The target is a HicA family toxin from a type II toxin-antitoxin system of the Methanosarcinaceae, and the binder is a nanobody.

Target sequence: MRYKCREIEHALKKKGFVEIRSHNHKKFYFQNRSGRFPIKTITSHSNPEYSGILLSQLIHQLHLSPEQFHDLIQCPLSKEKLEEIYVSKFSK

Starting nanobody: QVQLQESGGGLVQAGGSLRLSCAASGSLSNVEQSGWYRQAPGKQRELVAAILSDGETFYANSVKGRFTISRDNAANTVYLQMNSLKPEDTAVYYCNVDRFDDDDDNDDYWGQGTQVTVSS

This is the structural model for those sequences.
């Protein structure tokens, strides 16, 4: 699998991640109406495409399978389904 | 700019307890998230527990009910109380702090890790 950095960033923002910029990278945190979750990742424009180990690390930080990540990027995975996944993985 | 030092690891028998501490060299007042991750040999680093700026806590399902994360802002320290330890909890435990910086630098800080070994 191979994805452009912009593709990943666009999909994350559409699906409930909040972007925080710094001069070296962008951080993304997931949140919903109830608050923030402990799910975060970073992207860097020095990496215009993600594949291999870098992509594997990013997907792991998002707590998703490669298939779920593909569905997040290609749109079948809705924001509501993503919320359900994260609620099921982390308990208070 | 912020240095994190973990302590409290060691060798313990199954069913035992350990308390991990993570001392920060700087203020934790602007910390968005503090947490503990662990990495067993040959595996990727996994989130174990997190505490957010509003005090909300989260636990991986494998540790829920056995581990408790807490934070003492006056002491600039994050704790992980680990009870009812199992051999499957054997790993290097890493402290993580994610904070905002006033100069628009959102730094993600990691400690060097502390070994926890649970024998049967």
């Amino acid at each position: 699998m191979r994805y452009k950095c912009r593709e990943i960033e666009h999909a994350l923002k559409k699906k409930g991640f909040v972007e925080i910029r710094s001069h070296n990278h962008k951080k993304f945190y997931f949140q919903n109406r109830s608050g923030r979750f402990p799910i975060k990742t970073i992207t860097s424009h020095s990496n215009p495409e993600y594949s291999g180990i870098l992509l594997s690390q990013l997907i792991h930080q998002l707590h998703l399978s490669p298939e779920q990540f593909h569905d997040l990027i290609q749109c079948p995975l809705s924001k509501e389904k993503l919320e359900e996944i994260y609620v099921s993985k982390f308990s208070k | 700019q912020v240095q994190l030092q973990e302590s409290g690891g060691g060798l313990v028998q199954a069913g035992g307890s350990l308390r991990l501490s993570c001392a920060a060299s700087g203020s934790l007042s602007n910390v968005e998230q503090s947490g503990w991750y662990r990495q067993a040999p040959g595996k990727q680093r996994e989130l174990v527990a997190a505490i957010l700026s509003d005090g909300e806590t989260f636990y991986a399902n494998s540790v829920k009910g056995r581990f408790t994360i807490s934070r003492d802002n006056a002491a600039n320290t994050v704790y992980l109380q680990m009870n009812s330890l199992k051999p499957e909890d054997t790993a290097v435990y890493y402290c993580n702090v994610d904070r905002f910086d006033d100069d628009d630098d959102n730094d993600d800080y990691w400690g060097q890790g502390t070994q926890v070994t649970v024998s049967s």

Both chains are numbered sequentially, without an antibody scheme. Every structure and binding effect here is a computed prediction, not a measurement.

The target's site is largely basic. Its strands present K27, R36 and K40 near I20, Y29, F37 and I42, while loops add P38, F90, S91 and K92, and a helix adds H60. Each mutant is built on and compared with the template, the best design so far.

What happens with Q33M in CDR1 plus E56D and F58V in CDR2? Binder Q33 hydrogen-bonds to target R36 and touches P38, E56 pairs with target K92, and F58 lies against target F37, P38 and K92. Predicted affinity falls. D56 keeps the salt bridge, but M33 loses the hydrogen bond and V58 trades target F37 for F90. The smaller valine may cover this patch less well.

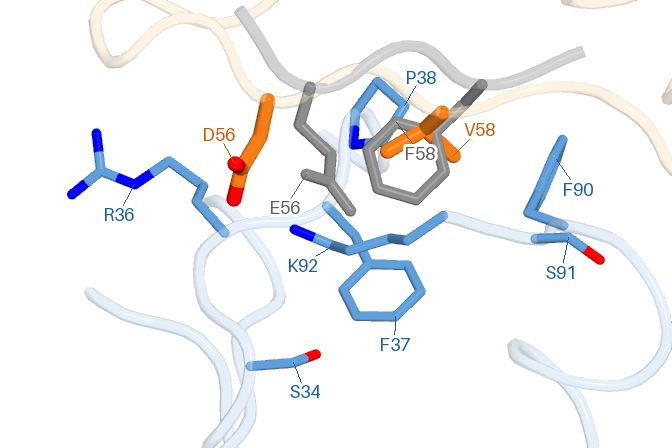
F58V and E56D near target F37, P38, F90 and K92, with old side chains gray, new ones orange and target residues blue. Here and below, any dashes link polar atoms that lie close in one sampled model; the text follows the consensus of the predictions, so the two can differ.

How do D98F, F100L and N106E fare in CDR3? D98 forms salt bridges with target K27 and K40 and a hydrogen bond with Y29, F100 touches target I20, and N106 grazes target H25. This mutant is predicted to bind more tightly and becomes the template. F98 rests on target K27, K40 and I42, L100 meets target Y29, and E106 has no lasting partner. Lysine has a long hydrocarbon stem, so covering it with a ring may be worth more than an exposed salt bridge.

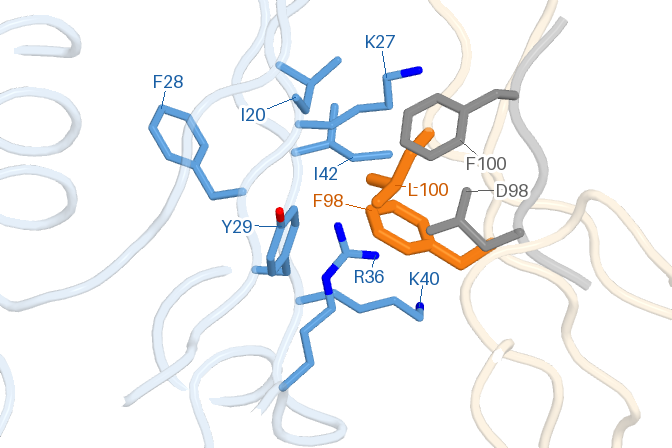
D98F and F100L among target I20, K27, Y29, K40 and I42.

What about Q33L, T57V and D108E? Q33 now touches target P38 and K40, T57 in CDR2 brushes target S91 and K92, and D108 in CDR3 pairs with target K40. The combination is computed to be unfavorable. L33 and E108 keep the same partners, and although binder F58 swaps target F90 for R36, the contacts offer no clear explanation.

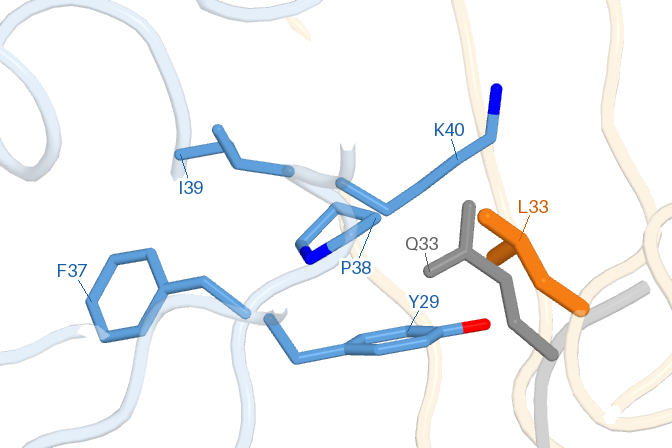
Q33L beside target P38 and K40.

Suppose E56R joins two reversions, F98D and L100F? E56 pairs with target K92, F98 covers target K27, K40 and I42, and L100 touches target Y29. The mutant is inferior by the score. D98 makes salt bridges with target K27, R36 and K40, and F100 broadens its contacts, yet neither rescues it. Likely costs are the lost ring at 98 and the positive R56 beside target K92.

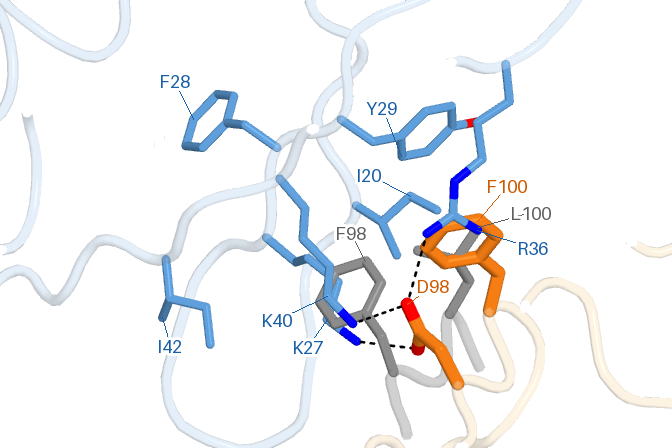
F98D and L100F near target I20, K27, Y29, R36 and K40.

What do L52A, D103N and D107A do? L52 in CDR2 leans on target R36, while in CDR3 D103 skims target S22 and D107 pairs with target K27. Predicted affinity falls sharply, and the nanobody cannot be placed reliably. New contacts are therefore unknown, but alanine can replace neither leucine's bulk nor aspartate's charge.

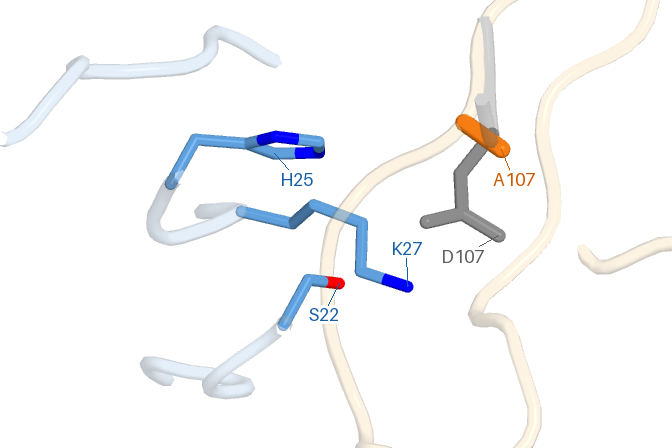
D107A, overlaid on the template's pose, near target S22, H25 and K27.

How does the interface take Q33R, T57A and L100F? Q33 meets target P38 and K40, T57 lies at the edge of target S91 and K92, and L100 touches target Y29. The set is predicted to be strongly deleterious, with no dependable binding geometry. Repulsion between R33 and target K40 is one plausible cause.

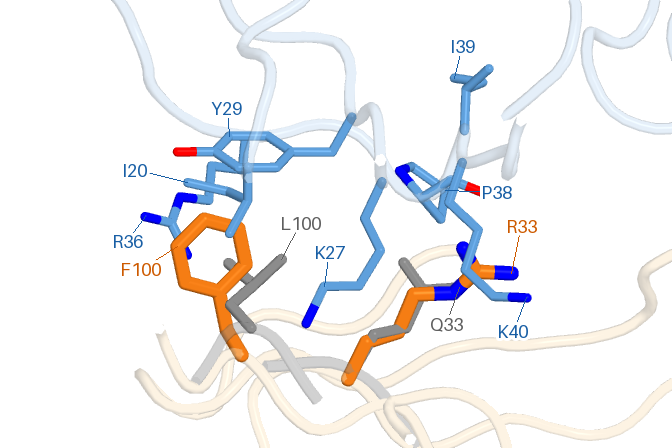
L100F and Q33R, overlaid on the template's pose, near target Y29, R36, P38 and K40.

And L52Y, F58K and D107H? L52 contacts target R36, F58 covers target P38, F90 and K92, and D107 pairs with target K27. This mutant is predicted to bind far more weakly, and its placement is uncertain. It trades a hydrophobic ring for a positive charge near target K92 and removes an acid near K27, either of which could hurt.

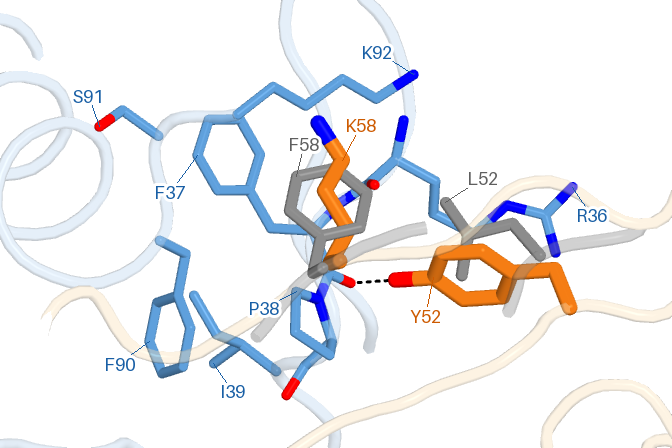
F58K and L52Y near target R36, P38, F90 and K92.

What comes of Y59F, F98Y and D104N? Y59 in CDR2 bonds backbone to backbone with target S91, F98 covers target K27, K40 and I42, and D104 in CDR3 touches target H23. Predicted affinity drops. F59 keeps the backbone bond, but Y98 retains only target K40 and N104 makes just fleeting contacts. The added hydroxyl may stop the ring at 98 from seating as well.

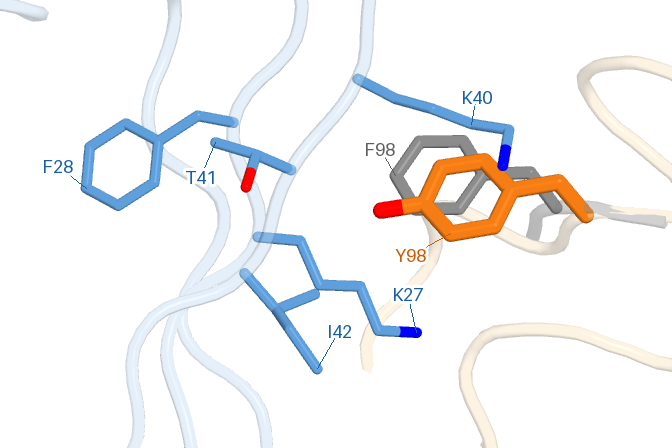
F98Y near target K27, K40 and I42.

What if E32F and Q33Y in CDR1 accompany E56L? E32 and E56 form salt bridges with target R36 and K92 respectively, and Q33 touches target P38 and K40. The result is computed to be highly unfavorable, and no trustworthy complex emerges. Removing two acids that face basic residues is a likely reason, though the bulky rings could also crowd the site.

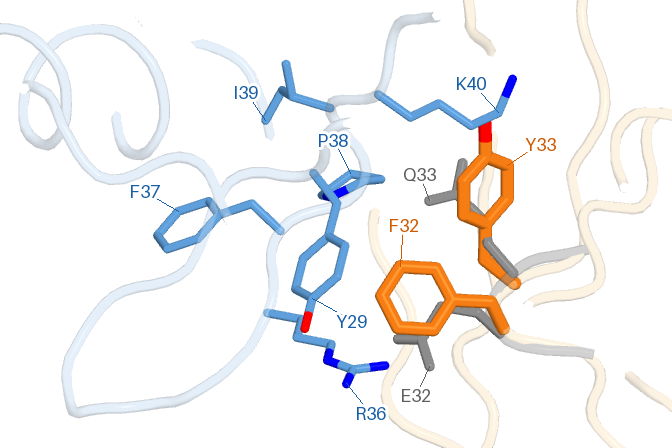
E32F and Q33Y, overlaid on the template's pose, near target R36, P38 and K40.

Where do Y59D, R99G and D107R lead? Y59 and R99, the latter in CDR3, use their backbones to bond to target S91 and K27 respectively, and D107 pairs with that same lysine. The mutant is far inferior by the score, and its pose is unresolved. R107 would turn attraction into repulsion, and glycine may loosen the loop.

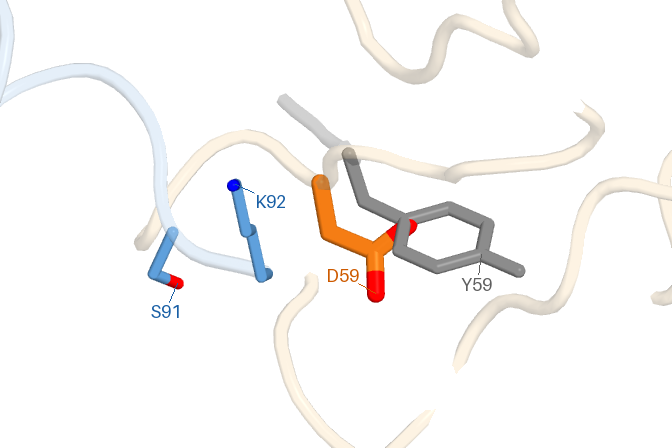
Y59D beside target S91 and K92.

How about E32R, Y59L and R99K? E32 pairs with target R36, while Y59 and R99 make their backbone bonds to target S91 and K27. Predicted affinity falls steeply. R32 finds the backbone of target F30 and F37 but puts a positive charge near R36. L59 and K99 lose their bonds, suggesting that even backbone contacts depend on how the surrounding residues sit.

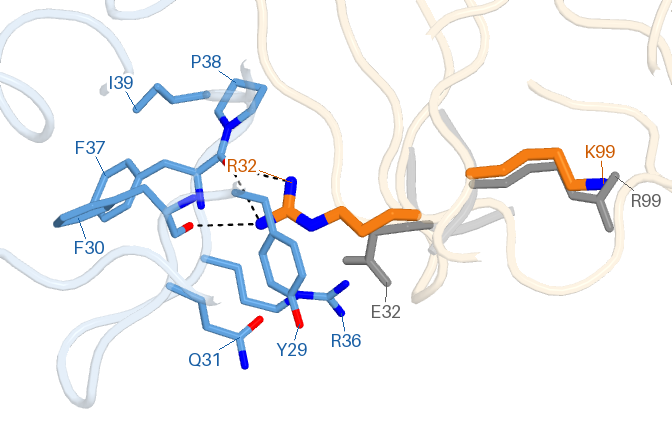
E32R and R99K, shown with target Y29, F30, R36 and F37.

What does E32Y do alongside F98D and L100F? E32 pairs with target R36, F98 covers target K27, K40 and I42, and L100 touches target Y29. These substitutions are predicted to be deleterious. Y32 lies against target Y29 and R36 without a salt bridge, D98 holds only target K40, and F100 touches only target I20. Binder D101 and D107 also lose contacts with target K27, so CDR3 may sit less snugly.

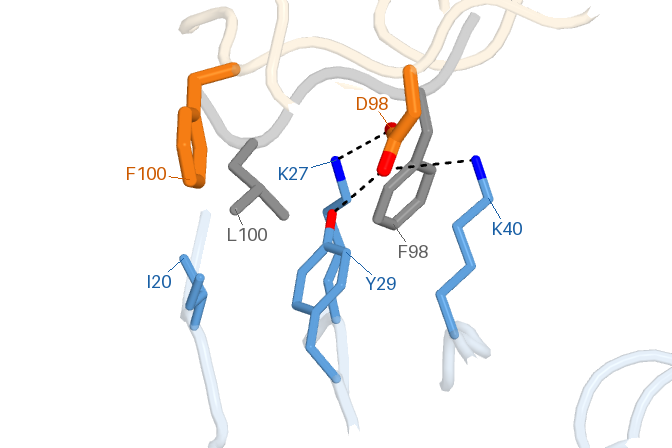
L100F and F98D near target I20, K27, Y29 and K40, with the template overlaid on the mutant's pose.

What follows from F58I with D101L and D108Y in CDR3? F58 covers target P38, F90 and K92, D101 bonds through its backbone to target K27, and D108 pairs with target K40. The mutant is predicted to bind much more weakly. It adopts a different pose, with I58 against target S56, Q57 and H60 and Y108 bonded to target Q61. Losing the ring at 58 may unseat the original arrangement, though no substitution is isolated.

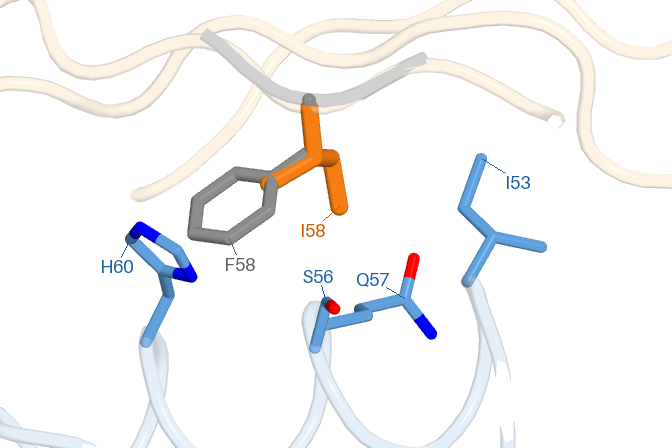
F58I near target S56, Q57 and H60, with the template overlaid on the mutant's pose.

What is the effect of L52I, L100W and D104N? L52 touches target R36, L100 target Y29, and D104 target H23. Together they are computed to be unfavorable. I52 keeps its partner and W100 spans target I20, K27 and Y29, but binder D101 loses its bond to target K27 and E32 fits less closely against target R36. The large ring may gain contacts at its neighbors' expense.

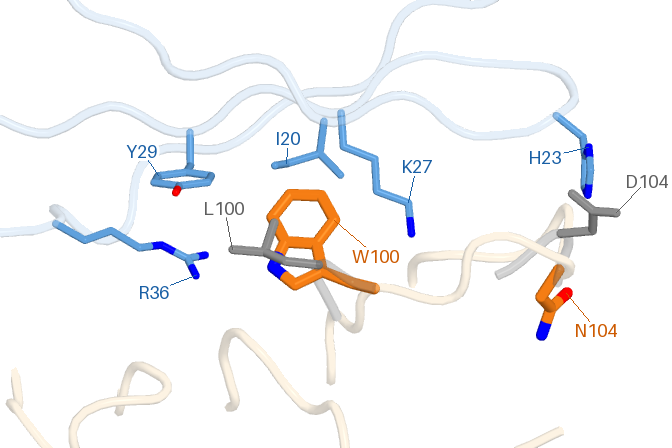
L100W and D104N near target I20, H23, K27 and Y29.

How do T57N, D107V and D108A compare? T57 grazes target S91 and K92, while D107 and D108 pair with target K27 and K40 respectively. Predicted affinity declines. N57 stays peripheral, V107 and A108 find no steady partners, and the pose shifts. Two salt bridges probably go with nothing to replace them.

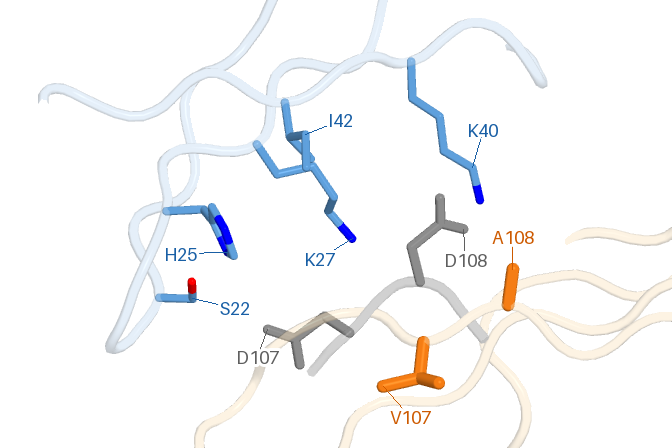
D107V and D108A near target K27, K40 and I42.

What happens in CDR3 with R99Y, D102E and D108Y? R99 bonds through its backbone to target K27, D102 brushes target R21, and D108 pairs with target K40. Predicted affinity rises, and this mutant becomes the template. Y99 keeps the backbone bond while shedding a positive charge, E102 reaches target I20, and Y108 bonds to the backbone of target K40. Binder E32 and Q33 gain a salt bridge and a hydrogen bond to that lysine, which may make up for the missing acid. D108Y also appears in the mutant that changes pose, so its value may depend on context.

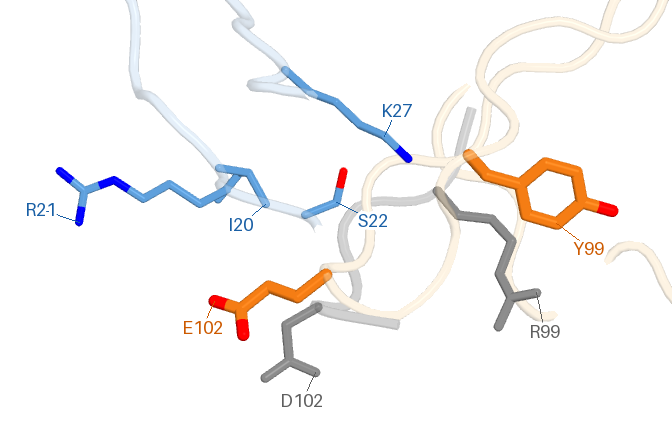
D102E and R99Y near target I20, R21 and K27.

This last template is the best design overall, with a confidently modelled interface and a predicted affinity far above the start. It carries D98F, R99Y, F100L, D102E, N106E and D108Y.

Final nanobody: QVQLQESGGGLVQAGGSLRLSCAASGSLSNVEQSGWYRQAPGKQRELVAAILSDGETFYANSVKGRFTISRDNAANTVYLQMNSLKPEDTAVYYCNVFYLDEDDDEDYYWGQGTQVTVSS

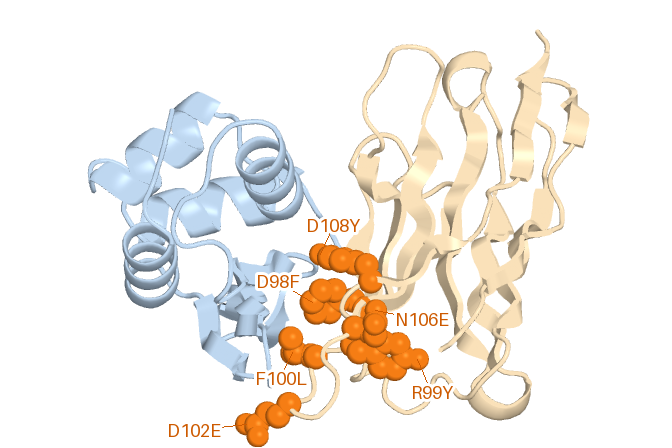
The final complex, with the target pale blue, the binder pale orange and side chains that differ from the start as orange spheres.

The predictions favor a binder that combines acids with well-placed hydrophobic side chains, though substitutions always come in groups and individual roles are inferred. Acids at binder 32, 56 and 107 meet target R36 and K40, K92, and K27 respectively. Phenylalanine at 58 covers target F37, P38 and F90, and phenylalanine at 98 covers target I42 and the stems of K27 and K40. Leucines suit 52 and 100, polar glutamine suits 33, and tyrosines at 59, 99 and 108 take part in backbone hydrogen bonds. The unaltered framework also contributes, with Q44 and R45 at target H60 and L47 at target P38 and F90.

The predictions disfavor new positive charges facing this basic surface, loss of the acids at 32 and 107, replacement of either key phenylalanine, and bulky rings at 100.